The starting design was a 66-residue minibinder that laid two helices across its target, an IRF tryptophan pentad repeat domain-containing protein from Euteleostomi.

Target sequence: LPPERTGGPLRLRDWLVAQIESGLYAGLRWEDPDKTLFRIPWKHAAKQGYQAQQDAALFRAWAVYKGKHLEGTDKEDPSTWKTRLRCALNKSMDFREVRERSQLDTSHPYKVYRLVGKEGRKEGRKEGREKEKKEKEKEKGQVLQ

Starting binder: QSPLERAYDRANAEYDEALDALLESVLDSGADEEEAIEFERQFQREYGKELDELMRRLREEEEEEQ

Computed backbone of the complex, before any changes:
Amino acid sequence: LPPERTGGPLRLRDWLVAQIESGLYAGLRWEDPDKTLFRIPWKHAAKQGYQAQQDAALFRAWAVYKGKHLEGTDKEDPSTWKTRLRCALNKSMDFREVRERSQLDTSHPYKVYRLVGKEGRKEGRKEGREKEKKEKEKEKGQVLQ
Amino acid sequence: QSPLERAYDRANAEYDEALDALLESVLDSGADEEEAIEFERQFQREYGKELDELMRRLREEEEEEQ
Repeated sequence: LPPERTGGPLRLRDWLVAQIESGLYAGLRWEDPDKTLFRIPWKHAAKQGYQAQQDAALFRAWAVYKGKHLEGTDKEDPSTWKTRLRCALNKSMDFREVRERSQLDTSHPYKVYRLVGKEGRKEGRKEGREKEKKEKEKEKGQVLQ
Repeated sequence: QSPLERAYDRANAEYDEALDALLESVLDSGADEEEAIEFERQFQREYGKELDELMRRLREEEEEEQ
């Protein structure tokens, strides 16, 4: 079932939690009973044996949800889909990679992320990016200088 | 899993870590999301070619040994 869209599109945090809870994506699951850590499969598209319908399914779903991939129109591009989700995760103040739990050098690589509350990581990174994004949009709209 | 596959997986892990570090730096310097995606895409084009070449050589060496 597609994610619920009442009142507008979900933020990445809510969207991704819904995907974890759906059980539709092999390897995407909670690491802990309190649902504060999850693992996300992270295979490189160039790896031999890559099956896009399984290995890129989550990345594709995010691109479609954000309107960045039009099914039937845009070219299937698993690497771009993964890059888009990578950027969204790195930009979001709601997620912090737990690198000591991530295992990228195996046949079934995955990253582990923590869902962060309003403390810590969220203030330092999200505040700066939102402020700079707004300033850049204003500069582009005002031309000159 | 063969020693070649393990070596490739390790190289991919190093590639992914370098990419994450680049992305973090670019975003911290003030790039917006679309700018960061373009920097990452450029990185993939440059660095991915080197990784593909390394894998091709490793496969050739394996074939020669057989």

All structures and binding outcomes described here were predicted computationally, and none was measured.

On the binder's first helix, Asp9 formed a salt bridge with target Lys47, while Asp16 and Asp20 paired with target Arg86 and Lys111. The second helix lay against a target helix, with binder Glu34 and Ile37 meeting target Arg84. This design served as the initial running best.

The Ala36→Gln variant's affinity was estimated to be far lower than that of the running best. Ala36, on the second helix, had only grazed target Cys87, and with glutamine the binder could not be placed reliably. A longer polar side chain may have been hard to accommodate there.

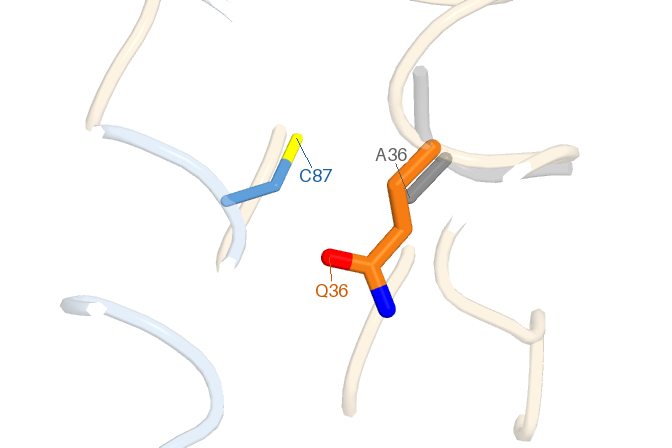
Ala36→Gln overlaid on the earlier pose near target Cys87, with the old side chain gray, the new one orange and target residues blue. Each close-up shows one of several predicted models, with close polar atoms joined by dashes; a bond that most other predictions lack is treated as absent in the text.

The sequence containing Arg10→His, Asp20→Tyr and Ala31→Glu was predicted to bind far more loosely. Tyr20 gave up the salt bridges to target Arg86 and Lys111 and, in a shifted pose, lay against target His44 and Ala46. His10 made no lasting contact, while Glu31, in the binder's loop, met target Asn90 and Lys91 but approached the like-charged Glu135. The lost salt bridges were a plausible cause, though no substitution was isolated.

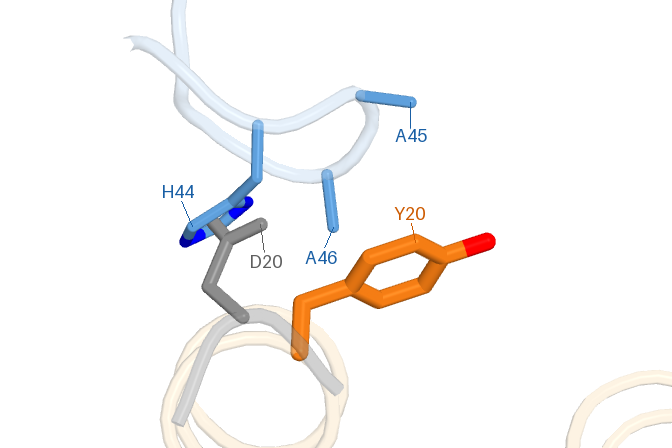
Asp20→Tyr with target His44, Ala45 and Ala46, the old binder overlaid on the new pose.

For the variant combining Leu27→Tyr, Glu33→Arg and Ile37→Leu, predicted affinity fell sharply. Leu27 had rested on target Lys91, and Glu33 and Ile37 had lain by target Arg84, but no dependable pose remained. Placing arginine beside these basic residues may have caused repulsion.

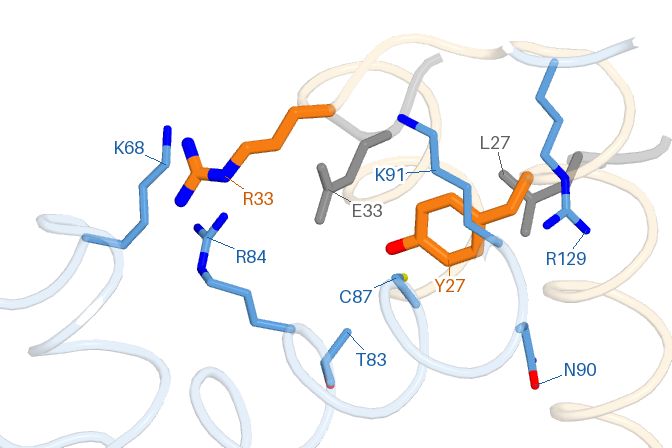
Glu33→Arg and Leu27→Tyr overlaid on the earlier pose near target Arg84, Cys87 and Lys91.

In silico, the Ala36→Arg variant's affinity declined steeply. As with glutamine, the complex became uncertain, again suggesting that the space beside target Cys87 did not suit a long polar residue.

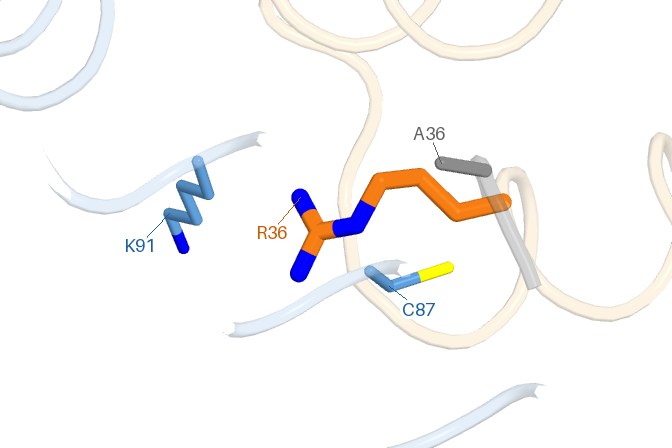
Ala36→Arg overlaid on the earlier pose near target Cys87 and Lys91.

The Asp16→Glu variant's affinity was estimated to be higher, and it became the running best. Glu16 kept the hydrogen bond to target Trp42 and the salt bridge to Arg86, but left target Lys111 and Leu104 and paired with Lys82. The pose shifted, bringing binder Leu27 onto target Cys87 and binder Glu33 onto target Arg84. The extra methylene probably let the acid reach its partners from a better-seated position.

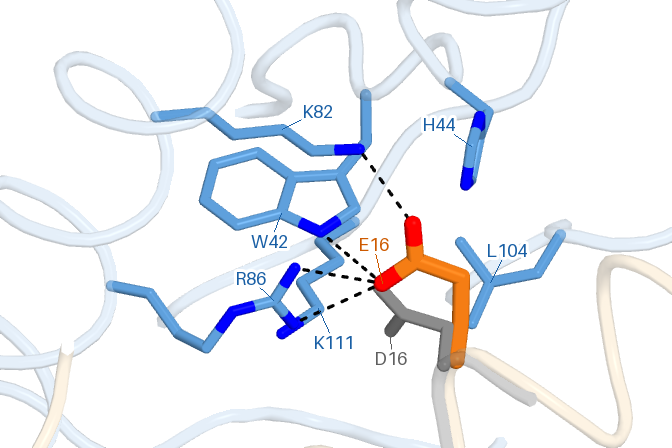
Asp16→Glu with target Trp42, Lys82, Arg86 and Lys111.

With Ala13→Leu added, the sequence was predicted to bind more loosely. Both side chains lay against target Leu104 and Asp105, and although nearby contacts formed, binder Met55 lost touch with target Lys47. The larger residue may have fitted less comfortably between the first helix and this target loop.

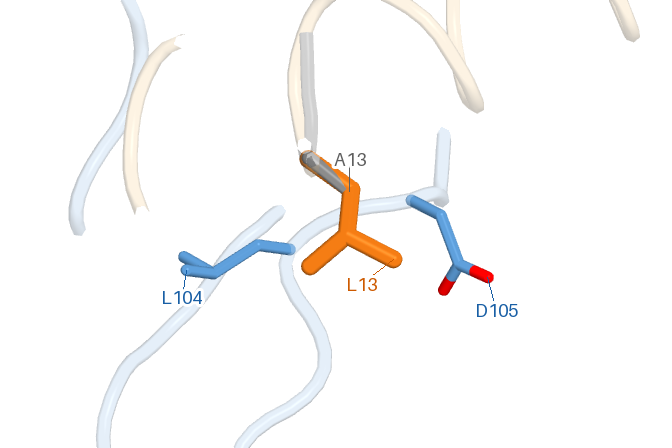
Ala13→Leu with target Leu104 and Asp105.

For the Leu27→Tyr variant, computed affinity stayed about level, and leucine was retained. Tyrosine still lay against target Asn90 and Lys91 and hydrogen-bonded to the Cys87 backbone, while binder Glu33 lost its salt bridge to target Arg84. Gains and losses may have cancelled.

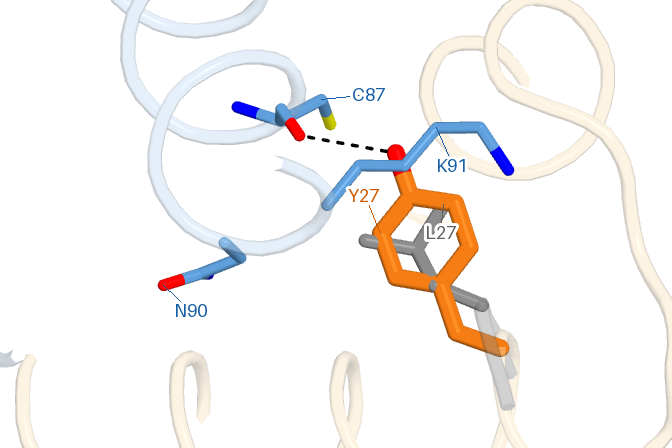
Leu27→Tyr with target Cys87, Asn90 and Lys91.

In silico, the Glu33→Trp variant's affinity dropped far below that of the running best. Glutamate had paired with target Arg84, whereas tryptophan leaned on target Lys68. Since the preceding variant had lost the same salt bridge without evident cost, the bulk of the indole probably contributed.

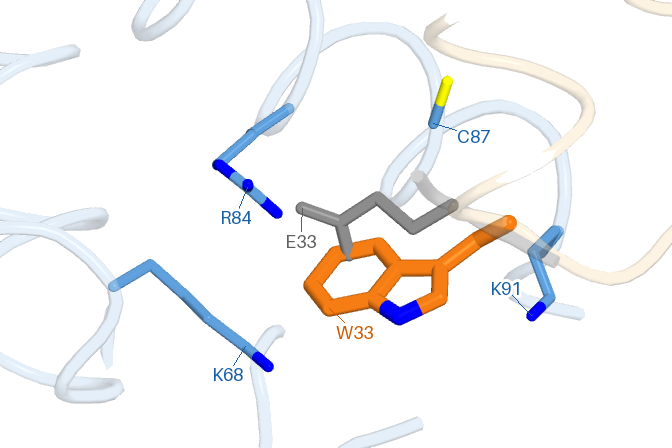
Glu33→Trp with target Lys68 and Arg84.

The affinity of the variant carrying Asp9→Asn, Glu17→Tyr and Ile37→Val was estimated to be close to that of the running best, which was kept. Asn9 replaced the salt bridge to target Lys47 with a hydrogen bond, and Tyr17 reached target Glu97, Arg99 and Leu104. The shorter Val37 held target Thr83 and Arg84 but lost Thr80, perhaps offsetting any gain.

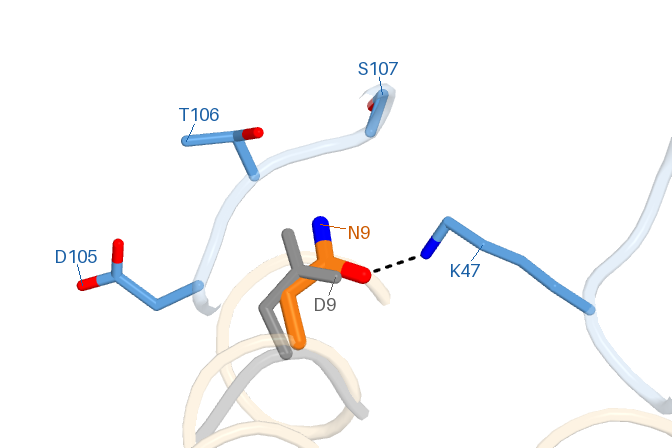
Asp9→Asn with target Lys47, Asp105 and Thr106.

The sequence containing Tyr8→Ser, Ala36→Leu and Leu51→Phe was modelled as binding more loosely. Leu36 settled on target Cys87 and Phe51 on target His44 and Ala46, but Ser8 could not replace the ring's contact with target Lys47. Either that loss or crowding by the larger residues could have been responsible.

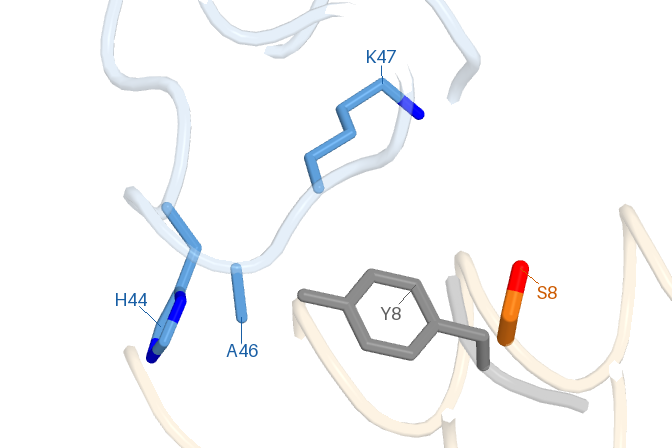
Tyr8→Ser with target His44, Ala46 and Lys47.

For the Asp20→Ser variant, predicted affinity fell. The salt bridges to target Arg86 and Lys111 gave way to a hydrogen bond with that lysine. A negative charge here thus appeared worthwhile, despite the nearby acid of target Glu97.

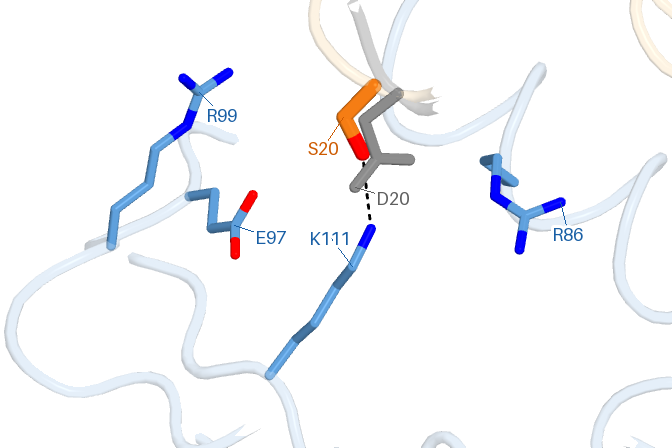
Asp20→Ser with target Arg86, Glu97 and Lys111.

In silico, the Glu34→Asp variant's affinity was on par with the running best, and the substitution was not kept. The shorter acid still paired with target Arg84, suggesting some latitude in side-chain length.

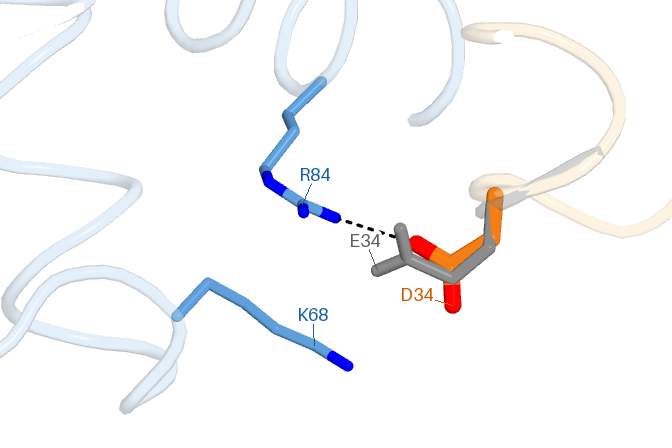
Glu34→Asp with target Lys68 and Arg84.

The Asp28→Ala variant's affinity was estimated to be near that of the running best, which stood. Neither side chain at this first-helix position engaged the target consistently.

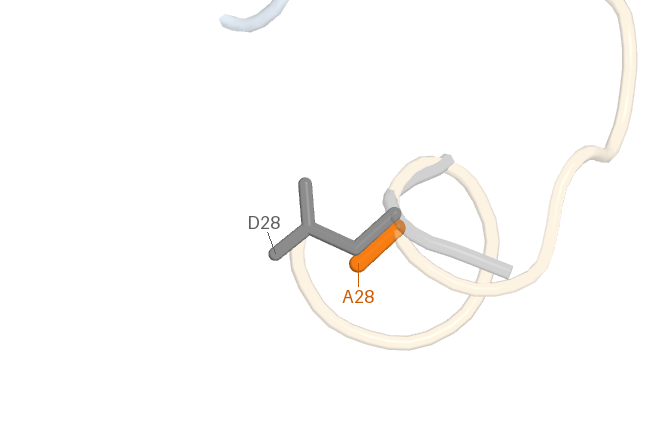
Asp28→Ala, with no target residue near enough to draw.

The sequence containing Leu19→Asp, Leu27→Glu and Glu33→Gln was predicted to bind with much the same tightness and was set aside. Asp19 turned a packing contact with target Arg86 into a salt bridge, while Glu27 and Gln33 hydrogen-bonded to target Asn90 and Arg84, respectively. Together, the new polar contacts seemed to make up for the lost leucine packing and Glu33 salt bridge.

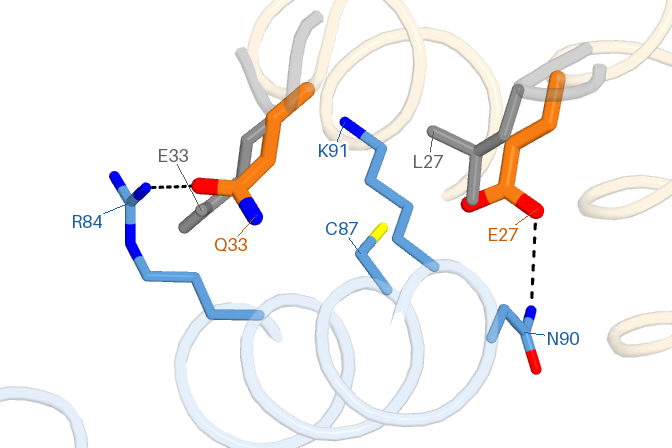
Leu27→Glu and Glu33→Gln with target Arg84, Cys87, Asn90 and Lys91.

For the Tyr15→Thr variant, computed affinity remained roughly level, leaving the running best unchanged. The pose shifted, but threonine touched target His44 as tyrosine had, so the ring appeared dispensable.

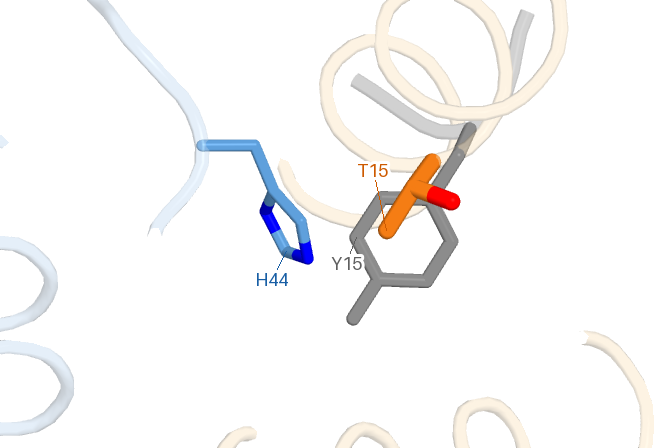
Tyr15→Thr with target His44.

In silico, the affinity of the variant combining Asp9→Asn, Asn12→Glu and Glu40→Ala improved greatly, and it became the running best. Whereas Asn12 had only brushed the target, Glu12 lay against target His44 and formed a salt bridge with Lys47. Binder Asn9 now hydrogen-bonded to that lysine, and Ala40 kept contact with target Thr83 while losing its hydrogen bond. Binder Gln1, Tyr8 and Arg10 gained hydrogen bonds to target Ser107, Lys47 and Asp105, respectively. Moving the acid from position 9 to 12 may have satisfied the lysine while easing repulsion from target Asp105. No single substitution could be credited, however, and Asn9 had earlier appeared in a combination that brought no gain.

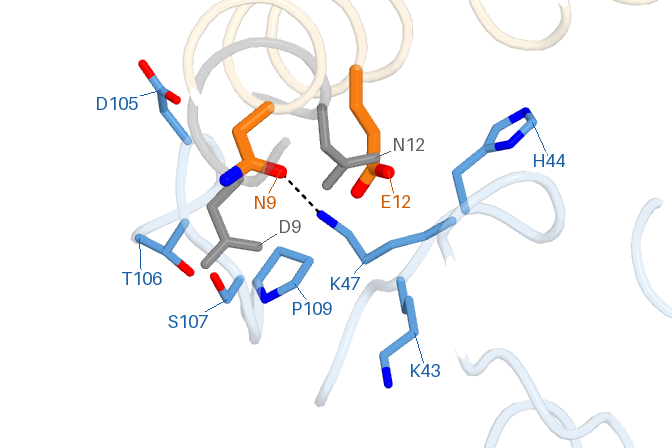
Asp9→Asn and Asn12→Glu with target His44, Lys47, Asp105 and Ser107.

The Asn9→Tyr variant's affinity was estimated to be far lower than that of the running best. The ring lay along target Asp105, Thr106 and Ser107 but lacked the hydrogen bond to Lys47. The new hydrogen bonds from binder Gln1, Tyr8 and Arg10 also disappeared, suggesting that its bulk unseated this end of the helix.

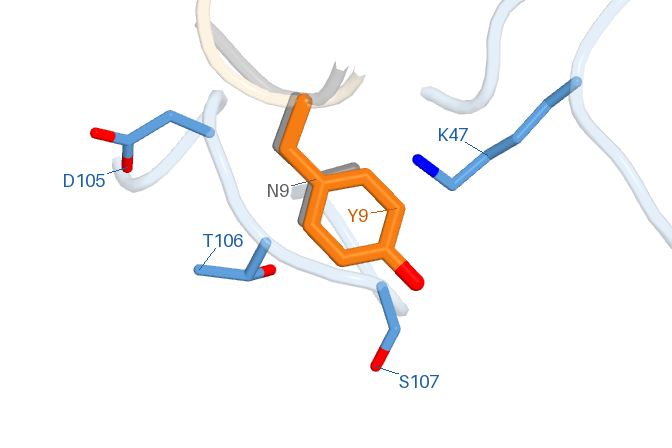
Asn9→Tyr with target Lys47, Asp105, Thr106 and Ser107.

The sequence containing Glu17→Tyr was predicted to bind about as tightly as the running best and was not adopted. Tyrosine preserved the contact with target Leu104, reached Arg99 and hydrogen-bonded to Glu97. These added contacts did not explain the lack of improvement.

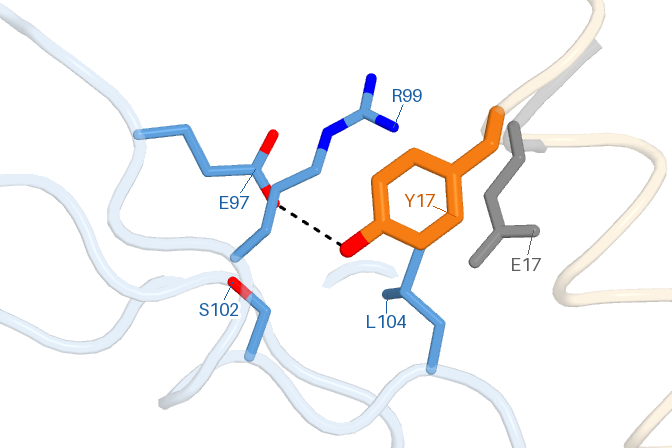
Glu17→Tyr with target Glu97, Arg99 and Leu104.

The best design overall carried Asp9→Asn, Asn12→Glu, Asp16→Glu and Glu40→Ala. Its interface was modelled with confidence, and its predicted binding was far better than that of the starting design.

Final binder: QSPLERAYNRAEAEYEEALDALLESVLDSGADEEEAIEFARQFQREYGKELDELMRRLREEEEEEQ

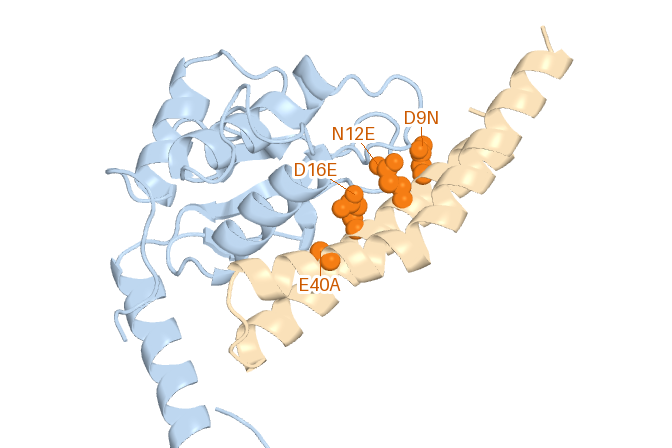
The final complex, with the target pale blue, the binder pale orange and the substituted side chains as orange spheres.

Taken together, the predictions favored a binder that presented acids to the target's basic residues: glutamate at position 16 for Lys82 and Arg86, with a hydrogen bond to Trp42, and aspartate at 20 for Arg86 and Lys111. They also favored, as a set, binder Asn9 and Glu12 around target Lys47 and binder Ala40 against target Thr83. Binder positions 33, 34 and 37 covered target Arg84, with either acid serving at 34, while positions 15, 17, 27 and 28 tolerated change without benefit. Alanine was preferred at binder positions 13 and 36. The changes to avoid were enlarging those alanines, removing the charge at 20, and placing a bulky aromatic residue at 9 or 33.